# Reading the Surface of GreA Through Minibinder Substitutions

A lone tryptophan sits on a strand of GreA, a transcription elongation factor from Chloroflexota. Around it lie acidic side chains and proline-bearing loops, and this surface was the site for a helical minibinder of 93 residues. Every structure here, and every gain, loss or tie, was estimated by computation and not measured.

Target sequence: MTDKPFYLTKEGRAKLEAEIEELETTGRMEVAERIRQAKELGDISESGEYEDAKNKQAFLEGRIREIRNILNNAQMIEEDGDNREVRLGSSVTIRYEDGEEEEWMIVGAAEASPRDGKISNESPIGSALMGKRARQKATASTPSGVMKMTVVKIR

Starting binder: SEEEREQREIDRLFRKASRMAHYLIAELYFLLPKLEPDFRKRGEKKLKKLQARHEALMAGPKATRKMVRQMEDVYDKLDALREEFKEQFKRQQ

The two are predicted to dock like this:
């Protein structure tokens, strides 16, 4: 098993802490009730409902273990660091070839969510941005195409 | 006009969804060689299907709200595939 550190923002840690609290309280209670109800039908060995409830329990407990591992091995990203170059924790405004601008926050893999504007420093696109300064170009060449970006602003 | 304004918004949403999908496609191709062979073969097949959908949408006509939803569906399926890859990496360790 690899126990390497997970890099988290303050927001990312808070979200995981809230999620595991919900899973350990409401989540467990809800699954236990579903299992109890399936048992009351007297069909434990036959019931698709019992098997579904047990599968949901397994997913729940697996997610709890995953979050605990992340939180136990987390290192906090310094979000107010030096803004002279793109680093872990930076918010970067980039400009694409079509002139559109977009803001990405560079985070660790555990927090990456492109829909939320967060990309991993380990991804092809994120790694192409690491270490860049304002006005520098970054290019990620991938089997799906080339993504050319210009760093406009680093915060 | 209001129709032109709405079309510009549709175009923006479509391009954003496409970039998000492109990000995941790139990441998945980067991760693919690290998977054990049997899983890699199945994962690559799924990835190529989603990439083909991405490319077909990109090659299509003027974006519509339906196409935006289709591209967002491609993104969602790519994100689910990323979770499958991550789960497999845990098993390989």

The starting design served as the first lead, and each variant was built on the current lead and compared with it.

## Histidine 22 to methionine, phenylalanine 30 to valine

When histidine 22 went to methionine and phenylalanine 30 to valine, the binder was predicted to bind better. On its first helix, Met22 gave up histidine's hydrogen bonds to target Thr142 and Ser144 but still lay against Ser144 and Met147, while Val30 kept the contact with target Pro124. Methionine may have suited its nonpolar neighbor, though neither substitution was tested alone. Both were carried forward.

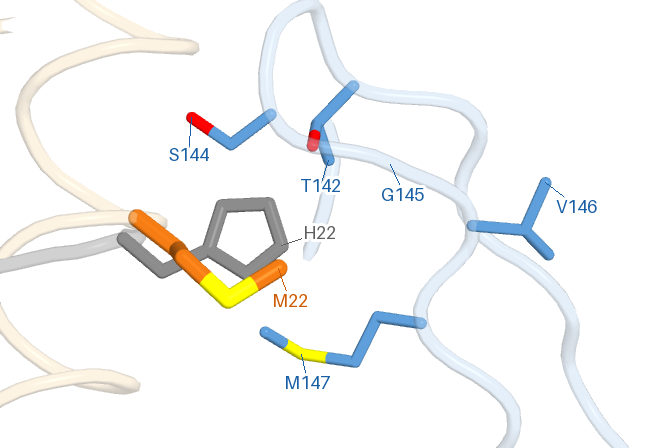
Histidine 22 (gray, old) to methionine (orange, new), with target Thr142, Ser144 and Met147 among the residues in blue. Throughout, dashed lines are the polar contacts of just the one model drawn; some don't hold up in repeat predictions, and the text doesn't count them.

## Glutamate 27 to aspartate

With glutamate 27 changed to aspartate, the modelled binder plausibly bound worse. This first-helix residue only grazed target Pro124 before and Ser123 afterward, so its contacts offered little explanation.

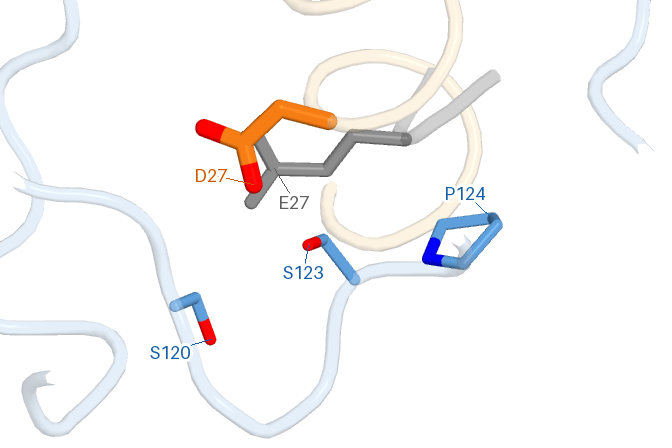
Glutamate 27 to aspartate, beside target Ser120, Ser123 and Pro124.

## Glutamate 27 to isoleucine

Carrying glutamate 27 to isoleucine, the variant was expected to bind more weakly than the current lead. Isoleucine settled against target Ser123, closer contact than glutamate had made. Since aspartate also lost, length and charge may both have mattered.

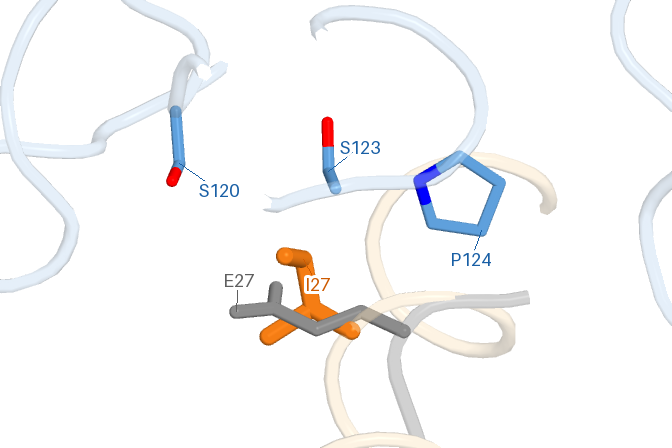
Glutamate 27 to isoleucine, beside target Ser120, Ser123 and Pro124.

## Histidine 54 to threonine

With histidine 54 changed to threonine, predicted binding fell. Histidine had brushed target Ser144 from the second helix, and threonine, perhaps too short, made no lasting contact. A new hydrogen bond from binder Glu55 to that serine apparently did not compensate.

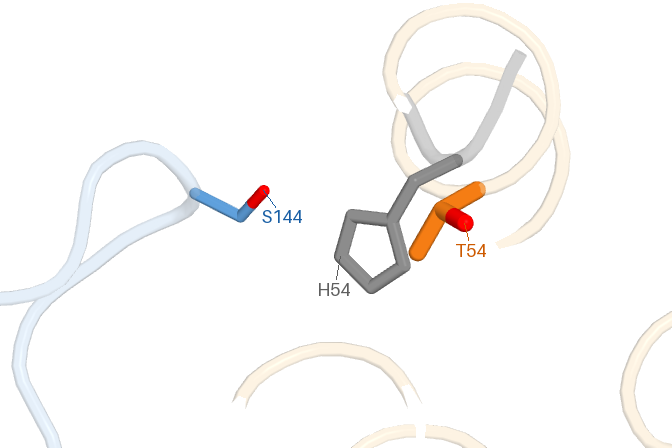
Histidine 54 to threonine, near target Ser144.

## Lysine 16 to valine

The lysine 16 to valine variant lost much of its computed binding strength against the current lead. Both side chains only skimmed target Glu102 from the first helix, and binder Ile25 lost contact with target Pro143. Lysine's charge may have attracted the acidic strand even without a salt bridge.

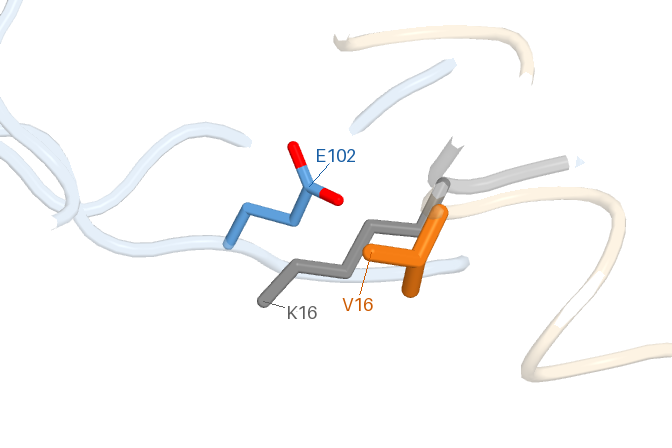
Lysine 16 to valine, near target Glu102.

## Lysine 16 to glutamate

When lysine 16 went to glutamate, the binder was predicted to bind far worse. It could no longer be placed reliably on the target. Repulsion from target Glu102 was a likely cause, and both replacements pointed to a need for positive charge here.

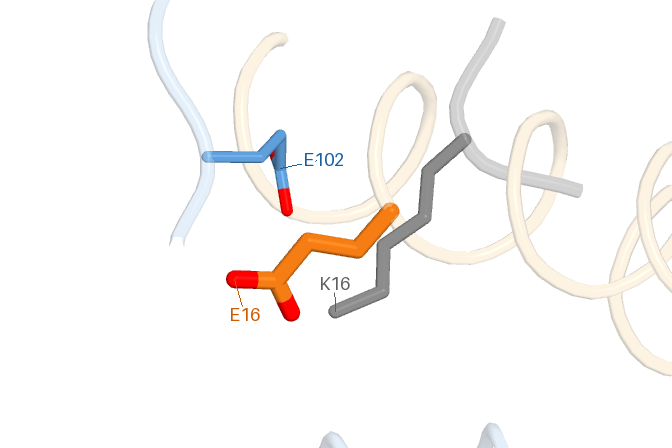
Lysine 16 to glutamate, with target Glu102.

## Arginine 15 to valine, tyrosine 23 to serine

With arginine 15 changed to valine and tyrosine 23 to serine, the modelled binder plausibly bound far worse. On the first helix, Arg15 had formed salt bridges with target Asp98 and Glu100. Binder Tyr23 had rested against target Pro114, Ile119, Ser123 and Ile125 and hydrogen bonded to the Ser120 backbone. Without them no trustworthy arrangement emerged, and the blame could not be divided.

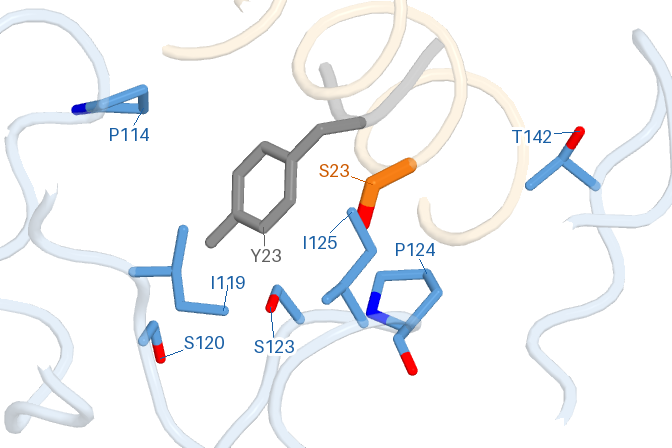
Tyrosine 23 to serine, with target residues including Pro114, Ile119, Ser120 and Ile125.

## Glutamate 87 to aspartate

Carrying glutamate 87 to aspartate, the variant was expected to bind about as well as the current lead. Shortening this third-helix side chain drew its charge away from target Glu66, suggesting that any repulsion had cost little. The substitution was not kept.

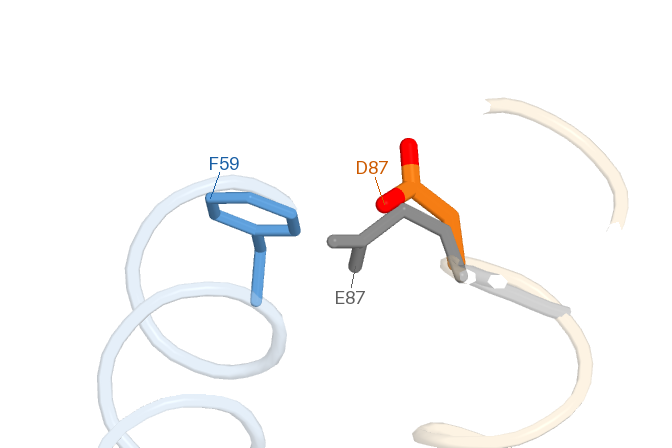
Glutamate 87 to aspartate, with target Phe59 and the old binder overlaid on the new pose.

## Arginine 15 to aspartate

With arginine 15 changed to aspartate, predicted binding fell sharply. Salt bridges to target Asp98 and Glu100 gave way to a negative charge beside Asp98, presumably turning attraction into repulsion.

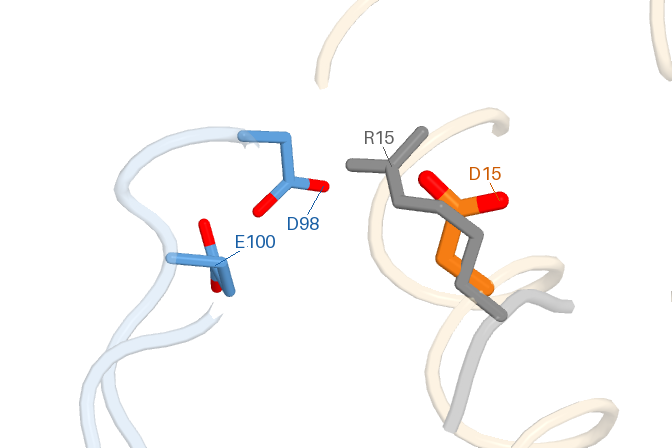
Arginine 15 to aspartate, beside target Asp98 and Glu100.

## Arginine 12 to tyrosine, glutamate 72 to asparagine

The variant combining arginine 12 to tyrosine with glutamate 72 to asparagine roughly kept the computed strength of the current lead. Binder position 12, on the first helix, stayed at the fringe of target Glu100. On the third, Asn72 turned a glancing contact with target Arg115 into a hydrogen bond. The effects may have been small or may have cancelled, and neither substitution was kept.

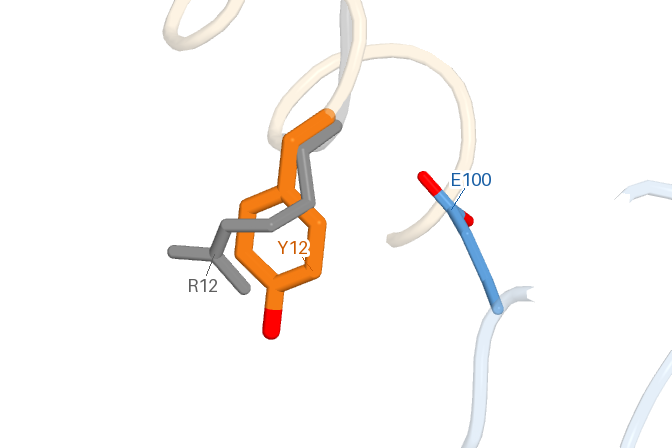
Arginine 12 to tyrosine, near target Glu100.

## Isoleucine 25 to threonine

When isoleucine 25 went to threonine, the binder was predicted to bind worse. Isoleucine had leaned from the first helix onto target Pro143, whereas threonine only grazed Ser144. The smaller, more polar side chain was probably a poorer partner for the proline ring.

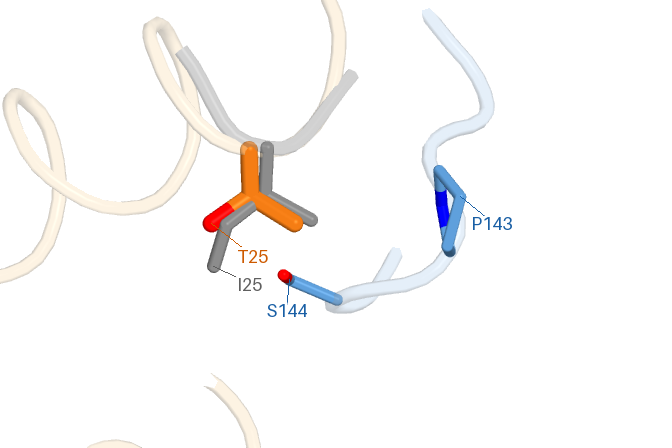
Isoleucine 25 to threonine, beside target Pro143 and Ser144.

## Arginine 12 to methionine, arginine 19 to alanine

With arginine 12 changed to methionine and arginine 19 to alanine, the modelled binder plausibly bound far worse. Arg19, on the first helix, had lain against target Tyr96 and formed salt bridges with Glu100 and Glu102. The binder now shifted, bringing Ala19 against target Glu102 and Trp104 and leaving Met12 without a stable partner. Losing two positive charges near the acidic patch likely hurt, though their shares remained unknown.

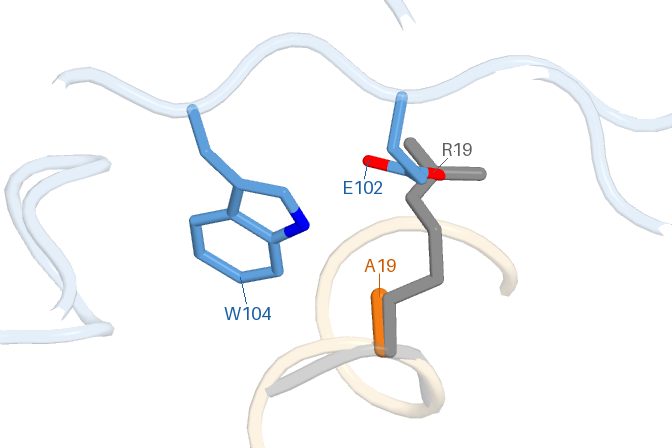
Arginine 19 to alanine, with target Glu102 and Trp104 and the old binder overlaid on the new pose.

## Tyrosine 23 to isoleucine

Carrying tyrosine 23 to isoleucine, the variant was expected to bind more strongly than the current lead. Isoleucine kept the contact with target Pro114 but traded tyrosine's other partners, including the Ser120 hydrogen bond, for target Trp104 and Met147. A compact hydrocarbon may have fitted this nonpolar patch better than a long ring with a polar tip. The substitution was carried forward.

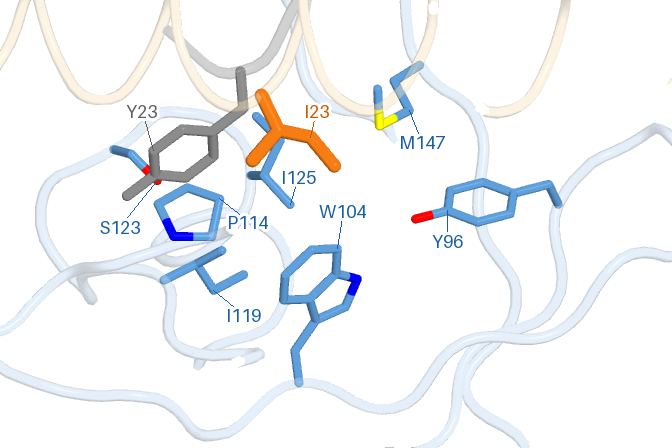
Tyrosine 23 to isoleucine, with target residues including Trp104, Pro114, Ile119 and Met147.

## Glutamate 27 to aspartate, alongside Ile23

With glutamate 27 changed to aspartate in this new lead, predicted binding fell. Binder Glu27 had by now nestled against target Ala112, Ile119 and Ser120, hydrogen bonding to Ser123 and to both the side chain and backbone of Ser120. Aspartate, one carbon shorter, made only faint contacts, apparently lacking the reach.

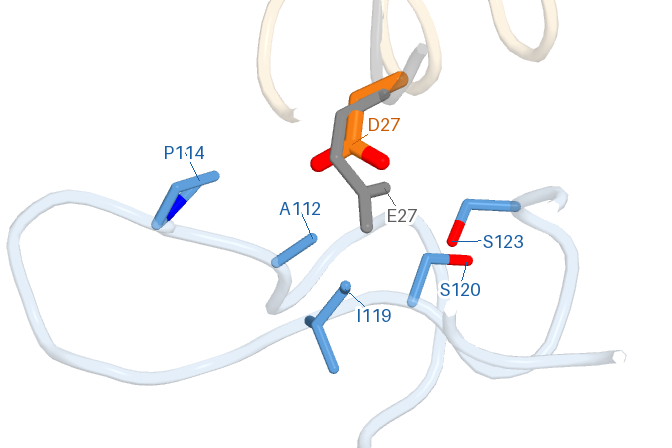
Glutamate 27 to aspartate, with target Ala112, Pro114, Ile119, Ser120 and Ser123.

## Valine 30 to tyrosine

The valine 30 to tyrosine variant lost a great deal of computed strength against the current lead. Valine had touched target Glu122 and Ser123, while tyrosine met Glu122 and Pro124. Binder Ile23 lost target Pro114, and binder Glu27 lost target Ala112 and Ile119, so the bulky ring may have pushed its neighbors out of place.

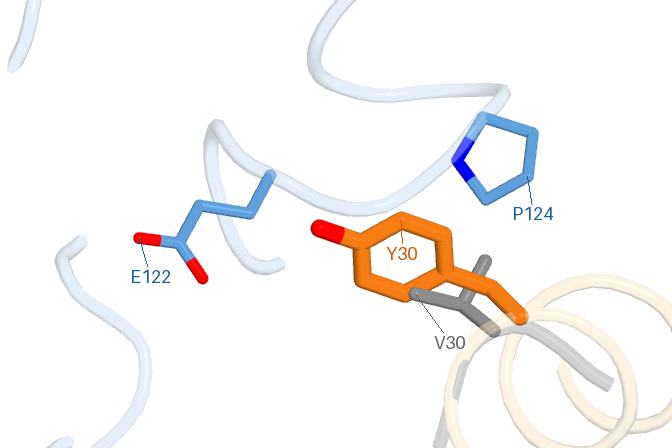
Valine 30 to tyrosine, with target Glu122 and Pro124 and the old binder overlaid on the new pose.

## Tyrosine 75 to asparagine

When tyrosine 75 went to asparagine, the binder was predicted to bind better. The third-helix tyrosine had pressed against target Arg115 and hydrogen bonded to its backbone, while asparagine hardly reached it, so the local contacts did not explain the gain. The benefit may have been indirect, since binder Met20 now met target Arg115 and binder Arg82 hydrogen bonded to target Ser113. The substitution was carried forward.

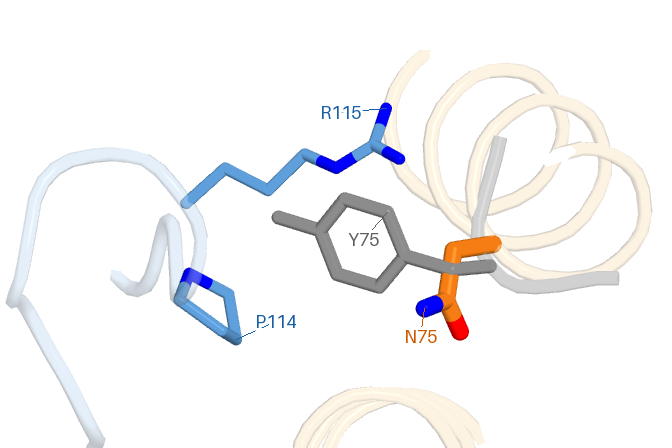
Tyrosine 75 to asparagine, beside target Pro114 and Arg115.

## Glutamate 27 to lysine

With glutamate 27 changed to lysine, the modelled binder plausibly bound far worse. No dependable placement on the target remained. Lysine cannot accept hydrogen bonds as a carboxylate does, which probably undid the network with target Ser120 and Ser123.

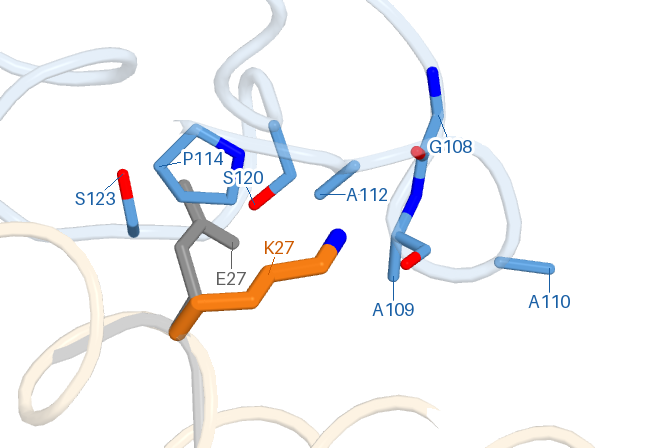
Glutamate 27 to lysine, overlaid on the earlier design's pose, with target residues including Ala112, Ser120 and Ser123.

## What the predictions favored

The best design combined histidine 22 to methionine, tyrosine 23 to isoleucine, phenylalanine 30 to valine and tyrosine 75 to asparagine. It was predicted to bind far better than the start, with a confidently modelled interface.

Final binder: SEEEREQREIDRLFRKASRMAMILIAELYVLLPKLEPDFRKRGEKKLKKLQARHEALMAGPKATRKMVRQMEDVNDKLDALREEFKEQFKRQQ

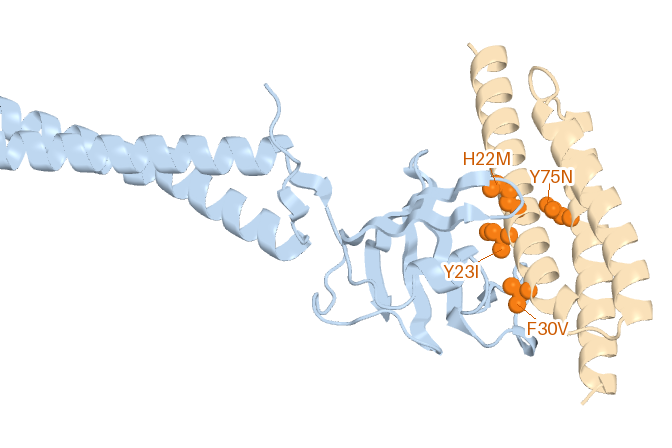
The final complex, with the target pale blue, the binder pale orange and side chains that differ from the start as orange spheres.

The binder's first helix carried most of the interface. Toward its beginning, the predictions favored positive side chains at 15, 16 and 19, facing the target's acidic Asp98, Glu100 and Glu102. In its middle they favored nonpolar ones, with Met22 against target Met147, Ile23 against target Trp104 and Pro114, and isoleucine over threonine at binder position 25. Further along, they favored a full-length glutamate at 27 for the target's serines and a small valine at 30.

The other helices lent support. Histidine was preferred to threonine at binder position 54 and asparagine to tyrosine at 75, while binder Asp76 and Arg82 engaged target Arg115 and Ser113. Above all, the predictions argued against removing or reversing the central positive charges opposite the acidic patch, changing the length or charge of binder Glu27, and placing a bulky ring at binder position 30.